Student: How does a binder grip a surface where leucines and prolines lie among amides and acids, so that covering the greasy parts also means satisfying polar neighbours? The target is a methylated-DNA-[protein]-cysteine S-methyltransferase DNA binding domain-containing protein from Alteromonas, possibly just one domain of it.

Target: MNWEDTLIKIQNDVPPGKVTTYKEIALWAFGNPMGTQAVTAMLKAAVSAEPTNALLTNRVIPESGKLADPNGQVSQLLDEGVPMHNGVVDMKRASIVRF

Starting nanobody, numbered sequentially rather than by an antibody scheme: EVQLVESGGGLVQPGGSLRLSCVGSGRTFNYYNVGWYRQAPGQEPEFLARIGVIGDTTYADSVKGRFTISRDLAKSTVYLQMDYLKPEDTAVYYCNASGGASSKTAWGQGTQVTVSS

Structure prediction before any mutation:
């Protein structure tokens, strides 16, 4: 599984206003929810290769909802209507996609 | 809220070309997939082409090779280049912003394309 396939999955299944998690991507891509560090590395490589890929990778968040991504993630998710408080996604209210 | 405005339609002779534009509101337009559809009177809408956020494209068989969709994220604009136009291409052309199969969508007002000698 490469990052191009993952970006297409996000584009098709995680529309604006919804989010998914690194755990869900790890489960889908590798069959193993424990592979989140590999997902992190893969998505960073995608943005490094082409910065506009952040428009998709910004919809992947940690289980905690705490956002540390410097690629304008908070601003984008607010624009998309993702429920947040003080830069932390409200995981109880957010629409979280599972694959 | 995404708002869309189509432009570039008009009257053209068979074999001619037109470029349609779909201009979206602000940076939120760039978060969406954008497609072109057309509808002739009394017909169901027909999908033509779609471009994703990362520039991936899909074309209907009926227009493959003649129509080209492209995207300029800096201008919040999606284009449909239409070449080798035929009378059968006469329709109102709509752009559509969507996030995926289950997401809400937005449509423009449409732009008329008429192909006639």
């Amino acid at each position: 599984m490469n990052w191009e396939d993952t970006l297409i999955k996000i584009q098709n299944d995680v529309p604006p206003g919804k989010v998914t998690t690194y755990k869900e991507i790890a489960l889908w891509a590798f069959g193993n929810p424990m592979g989140t560090q590999a997902v992190t590395a893969m998505l960073k490589a995608a943005v490094s290769a082409e910065p506009t890929n952040a428009l998709l990778t910004n919809r992947v968040i940690p289980e905690s909802g705490k956002l540390a991504d410097p690629n304008g993630q908070v601003s984008q998710l607010l624009d998309e209507g993702v429920p947040m408080h003080n830069g932390v996604v409200d995981m109880k209210r957010a629409s979280i996609v599972r694959f | 809220e995404v708002q869309l405005v189509e432009s570039g339609g008009g009257l053209v002779q068979p074999g001619g070309s037109l470029r349609l534009s779909c201009v979206g509101s602000g940076r939120t337009f760039n978060y969406y997939n954008v497609g072109w559809y057309r509808q002739a009177p009394g017909q169901e809408p027909e999908f033509l082409a779609r471009i994703g956020v990362i520039g991936d494209t899909t074309y209907a068989d009926s227009v493959k090779g003649r129509f080209t969709i492209s995207r300029d994220l800096a201008k919040s604009t999606v284009y449909l280049q239409m070449d080798y136009l035929k009378p059968e291409d006469t329709a109102v052309y709509y752009c559509n912003a969507s996030g995926g199969a289950s997401s809400k969508t937005a449509w423009g007002q449409g732009t008329q394309v008429t192909v006639s000698s």

Tutor: Every structure and outcome here is a model's prediction, plausible but unverified by measurement. The binder's CDR1 lies against the target's Pro16 and the helix carrying Asp79, with Tyr31 reaching widely across that patch. CDR2 meets the target's Gln11, Leu55 and Leu56, and CDR3 touches its Pro15.

Student: Take valine in place of the binder's Asp56, a CDR2 residue that hydrogen-bonds to the target's Gln11. How does it compare with the starting design?

Tutor: It is predicted to bind worse, with no reliable pose. Valine's side chain cannot hydrogen-bond, which may explain the loss.

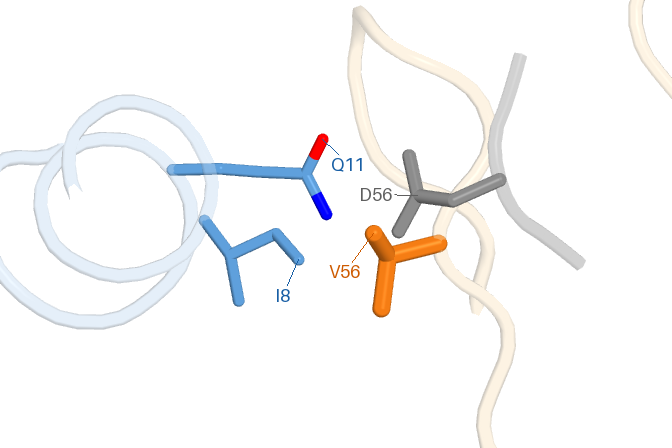
Valine in place of Asp56 near the target's Ile8 and Gln11, with old side chains gray, new ones orange and target residues blue. These views use one predicted model apiece and draw its polar contacts as dashes; the text counts only contacts that most of the models share.

Student: In CDR1, Arg27 forms a salt bridge with the target's Asp79, and Tyr32 rests on its Pro16. With lysine in place of Arg27 and isoleucine in place of Tyr32, is binding preserved, improved or reduced?

Tutor: Greatly reduced, in the prediction, and the placement becomes uncertain. Lysine keeps the charge without arginine's broad hydrogen-bonding group, and isoleucine lacks a ring to lay against proline. Either could matter.

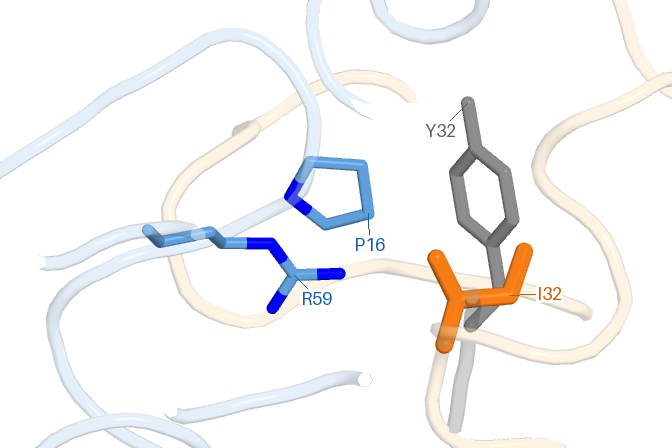
Isoleucine in place of Tyr32, overlaid on the earlier pose, with the target's Pro16 and Arg59.

Student: Where does a variant land with arginine in place of Asn33 and isoleucine in place of Asp56? Both original residues touch the target's Gln11.

Tutor: Below the running best in predicted binding, without a trustworthy pose. Position 56 again loses its polar group, though the long arginine could also contribute.

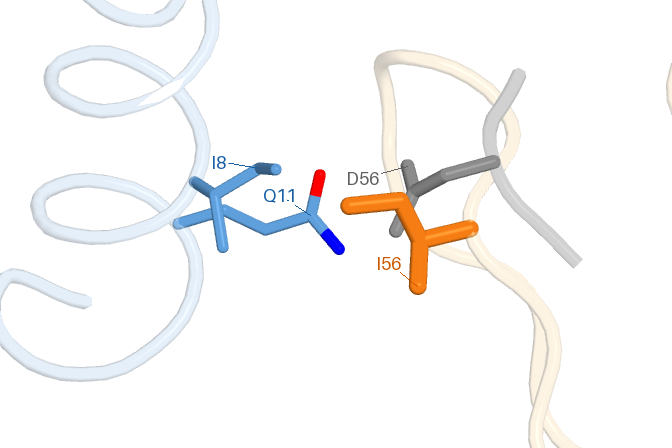
Isoleucine in place of Asp56, with the target's Ile8 and Gln11.

Student: How does histidine in place of Arg50 compare? That CDR2 arginine has no consistent contact with the target.

Tutor: It is expected to bind worse, and no dependable pose emerges. The contacts don't explain why.

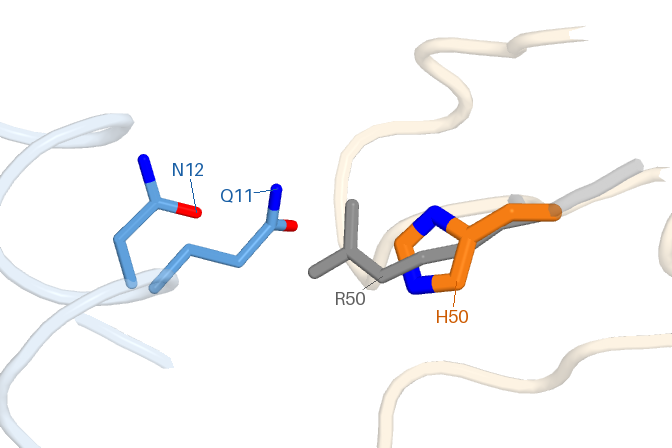
Histidine in place of Arg50, with the target's Gln11 and Asn12.

Student: What happens to binding with tyrosine in place of Arg50, plus leucine in place of Tyr32, the neighbour of the target's Pro16?

Tutor: Predicted binding is sharply reduced, and the pose is unresolved. Both large drops so far involve losing Tyr32, but always alongside another mutation.

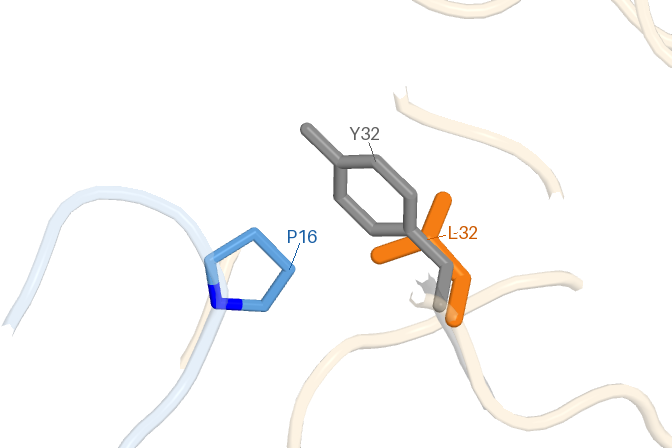
Leucine in place of Tyr32, with the target's Pro16.

Student: Ser98 in CDR3 makes no lasting target contact. Where does aspartate in place of Ser98 land?

Tutor: Above the running best in the predictions, so it is carried forward. Asp98 makes no lasting contact either, but the binder's Ile54 gains a backbone hydrogen bond to the target's Gln11. The effect may be indirect, through how the loops sit.

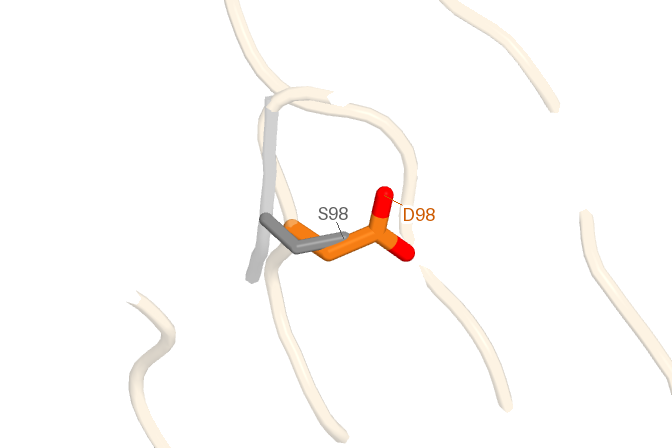
Aspartate in place of Ser98, with no target residue near enough to draw.

Student: How does histidine in place of Tyr32 compare, as a lone change against the target's Pro16?

Tutor: It is predicted to bind far worse, with no settled pose. This isolates position 32. Histidine is aromatic but smaller and more polar, so, taken with isoleucine and leucine, it suggests that tyrosine's large, flat ring suits the proline.

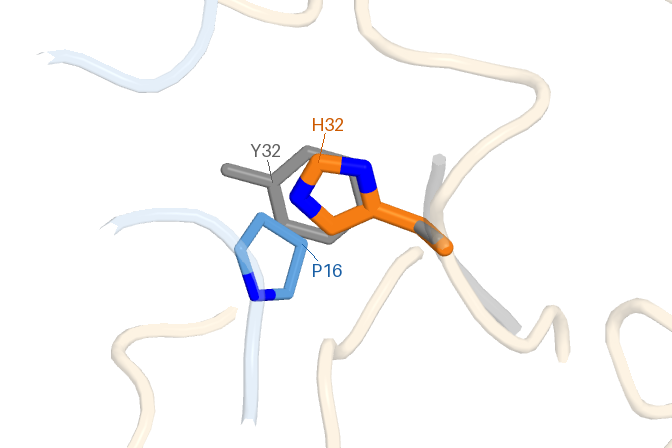
Histidine in place of Tyr32, with the target's Pro16.

Student: In CDR3, Gly99 grazes the target's Gln11, Val14, Pro15 and Pro16, while Ser102 has no regular partner. Is binding preserved with alanine in place of Gly99 and asparagine in place of Ser102?

Tutor: The model has it greatly reduced and cannot place the binder reliably. Even a methyl group might crowd position 99, or the loop may need glycine's flexibility, but the two mutations aren't separated.

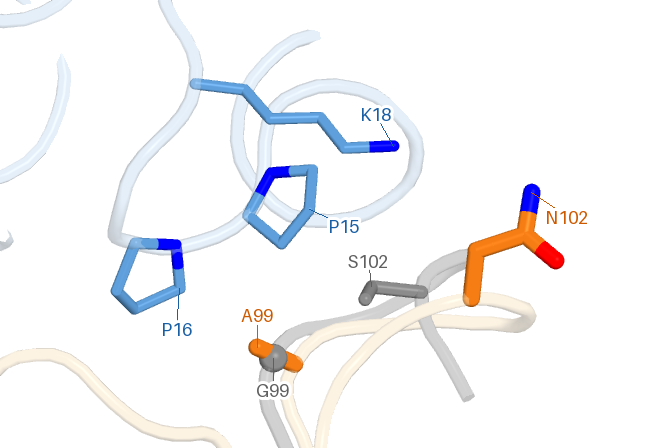
Alanine in place of Gly99 and asparagine in place of Ser102, with the target's Pro15, Pro16 and Lys18.

Student: In the running best, Asp56 touches the target's Ile8 as well as bonding to its Gln11. Where does leucine in place of Asp56 land?

Tutor: Below it, as computed. Leucine keeps the Ile8 contact but loses the hydrogen bond. The binder's Ile54 slips off Ile8, and its Asn33 trades packing against Gln11 for a bond to that residue's backbone. Hydrophobic contact at 56 seems a poor substitute for a polar partner.

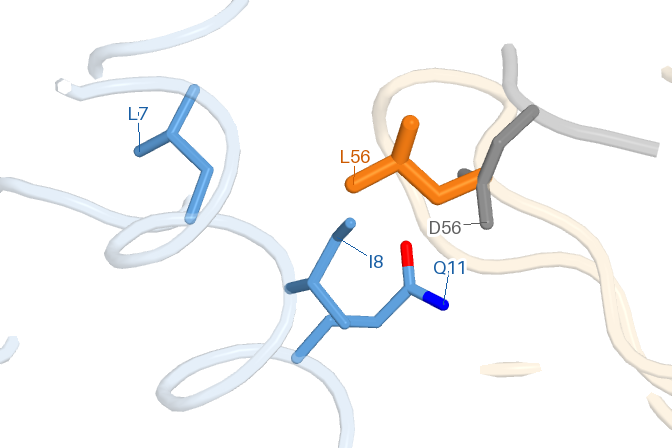
Leucine in place of Asp56, with the target's Leu7, Ile8 and Gln11.

Student: How does the binder compare with phenylalanine in place of Asn33 and asparagine in place of Asp56, the same pair around the target's Gln11?

Tutor: It is predicted to bind better and becomes the running best. Phe33 lies against Gln11 and Asn56 keeps the hydrogen bond, although the binder's positions 54 and 56 both lose touch with the target's Ile8. Position 56 apparently needs no charge, and a ring may cover the glutamine well, but neither mutation can take sole credit.

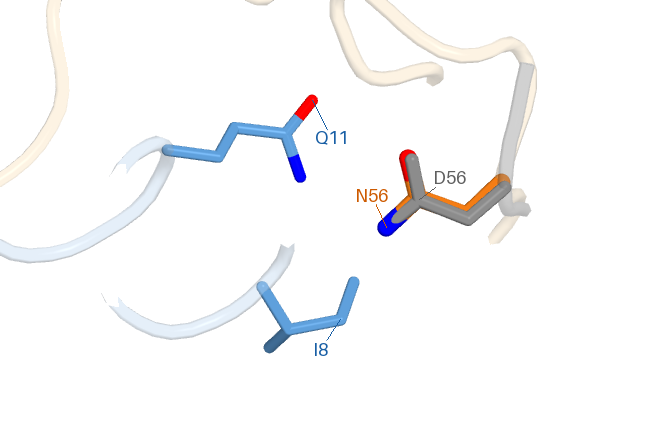
Asparagine in place of Asp56, with the target's Ile8 and Gln11.

Student: Arg27 both leans on the target's Asp79 and pairs with its charge. What does leucine in place of Arg27 do to binding?

Tutor: It is heavily reduced in the prediction, leaving the pose in doubt. Leucine cannot form a salt bridge, which is probably the cost.

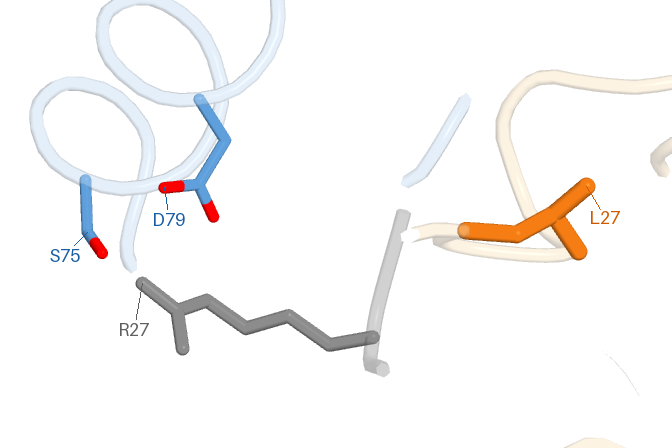
Leucine in place of Arg27, overlaid on the earlier pose, with the target's Ser75 and Asp79.

Student: Where does a variant land with isoleucine in place of Phe29 in CDR1 and asparagine in place of Ser102? Neither original residue steadily touches the target.

Tutor: Above the running best in predicted binding, so both are kept. Neither new residue makes steady contact, yet the binder's Arg27 gains a hydrogen bond to the target's Ser75, and its Val53 now nestles against Gln11. The binder's Ala101 loses a backbone bond to the target's Asn12. The loops may have shifted. Since Asn102 is tolerated here, Ala99 looks the likelier cause of the earlier drop.

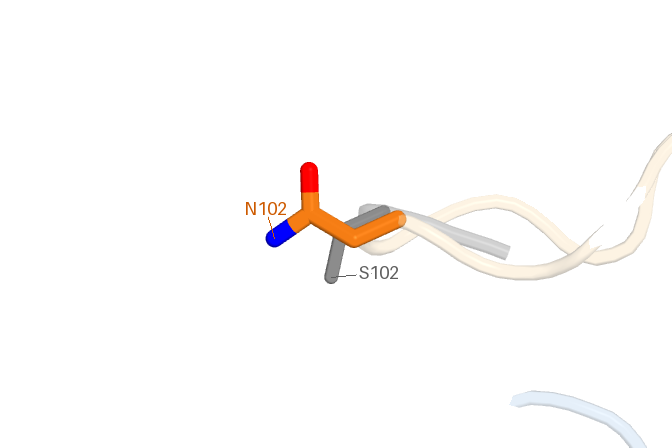
Asparagine in place of Ser102, with no target residue near enough to draw.

Student: Thr28 in CDR1 sits against the target's Asp79. How does isoleucine in place of Thr28 compare?

Tutor: It is expected to bind comparably, and threonine stays. Isoleucine makes the same contact, so the hydroxyl seems dispensable.

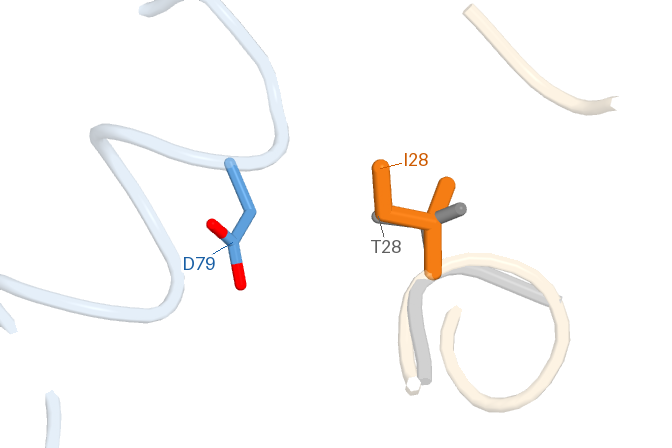
Isoleucine in place of Thr28, with the target's Asp79.

Student: Gly52 in CDR2 brushes the target's Gln11, and Gly99 skims its Gln11, Pro15 and Pro16. Is binding preserved with glutamine in place of Gly52 and leucine in place of Gly99?

Tutor: Predicted binding falls steeply, with no credible pose. Both sites may lack room for a side chain, though neither is tested alone.

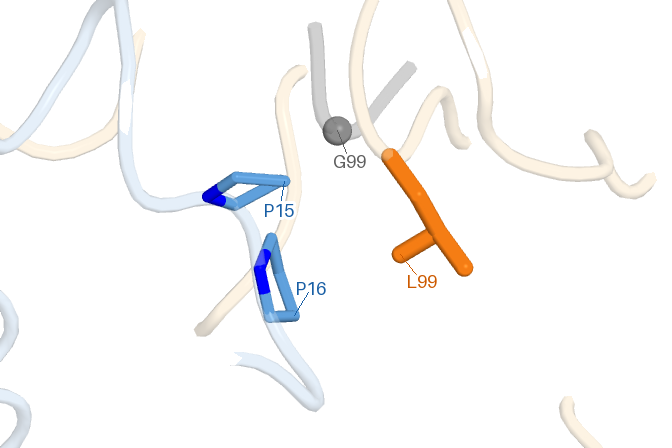
Leucine in place of Gly99, with the target's Pro15 and Pro16.

Student: Phe33 covers the target's Gln11, and Ala101 in CDR3 meets its Asp13 and Pro15. Where do serine in place of Phe33 and glutamine in place of Ala101 land the binder?

Tutor: Far below the running best, by prediction. Ser33 hardly reaches Gln11, and Gln101 swaps alanine's contacts for a backbone bond to the target's Asn12. The binder also loses Asn56's bond to Gln11 and Thr28's contact with Asp79. Lost packing at either site may loosen the whole interface.

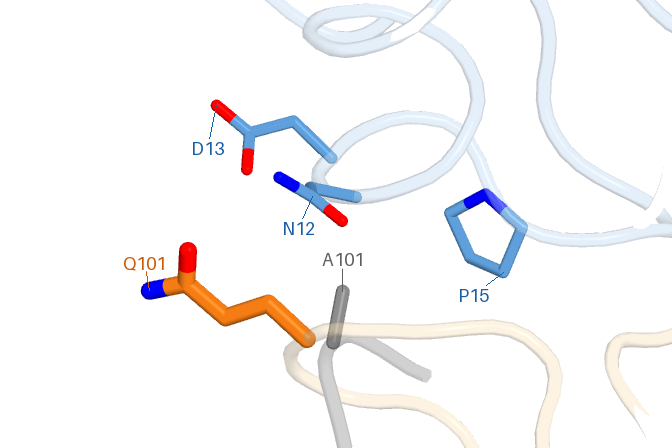
Glutamine in place of Ala101, with the target's Asn12, Asp13 and Pro15.

Student: Arg27 bonds to the target's Ser75 and Asp79, and Thr28 touches that aspartate. How does the binder compare with lysine in place of Arg27 and phenylalanine in place of Thr28?

Tutor: It is predicted to bind worse. Phe28 still meets Asp79, but Lys27 holds neither partner. Positive charge alone seems insufficient, though the bulky phenylalanine may share the blame.

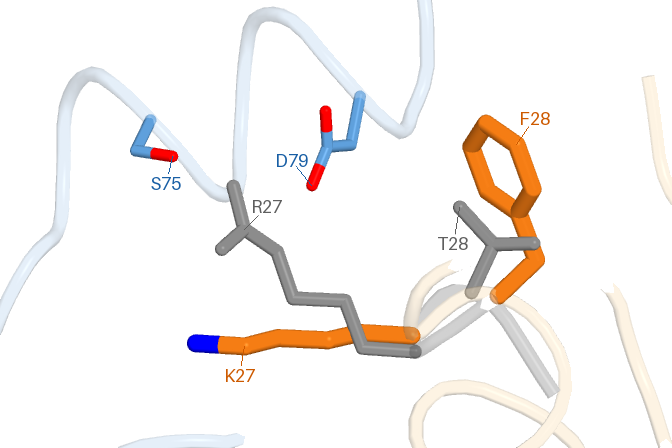
Lysine in place of Arg27 and phenylalanine in place of Thr28, with the target's Ser75 and Asp79.

Student: Which design is best overall?

Tutor: The one carrying Ile29, Phe33, Asn56, Asp98 and Asn102. It is predicted to bind far better than the start, with a confidently modelled interface.

Final design: EVQLVESGGGLVQPGGSLRLSCVGSGRTINYYFVGWYRQAPGQEPEFLARIGVIGNTTYADSVKGRFTISRDLAKSTVYLQMDYLKPEDTAVYYCNADGGANSKTAWGQGTQVTVSS

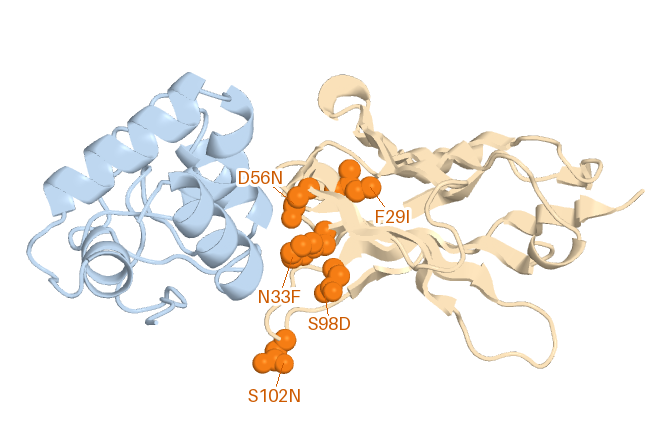
The final complex, with the target pale blue, the binder pale orange and side chains that differ from the start as orange spheres.

Student: So what does this target want from a binder?

Tutor: The predictions favor arginine at binder position 27 for the target's Asp79 and Ser75, and tyrosine at 32 against its Pro16. Around the target's Gln11, they favor a hydrogen-bonding side chain at 56, best seen as asparagine paired with phenylalanine at 33. The binder's Tyr31, Val53 and Ile54 cover the target's Leu55 and Leu56 between them and add hydrogen bonds, though none is varied here.

Position 28 accepts threonine or isoleucine, and the changes at 29, 98 and 102 accompany gains without steady contact. The predictions argue against aliphatic residues at 27 or 56 and against replacing Tyr32 or Arg50. More tentatively, they favor keeping Gly52, Gly99 and Ala101 small.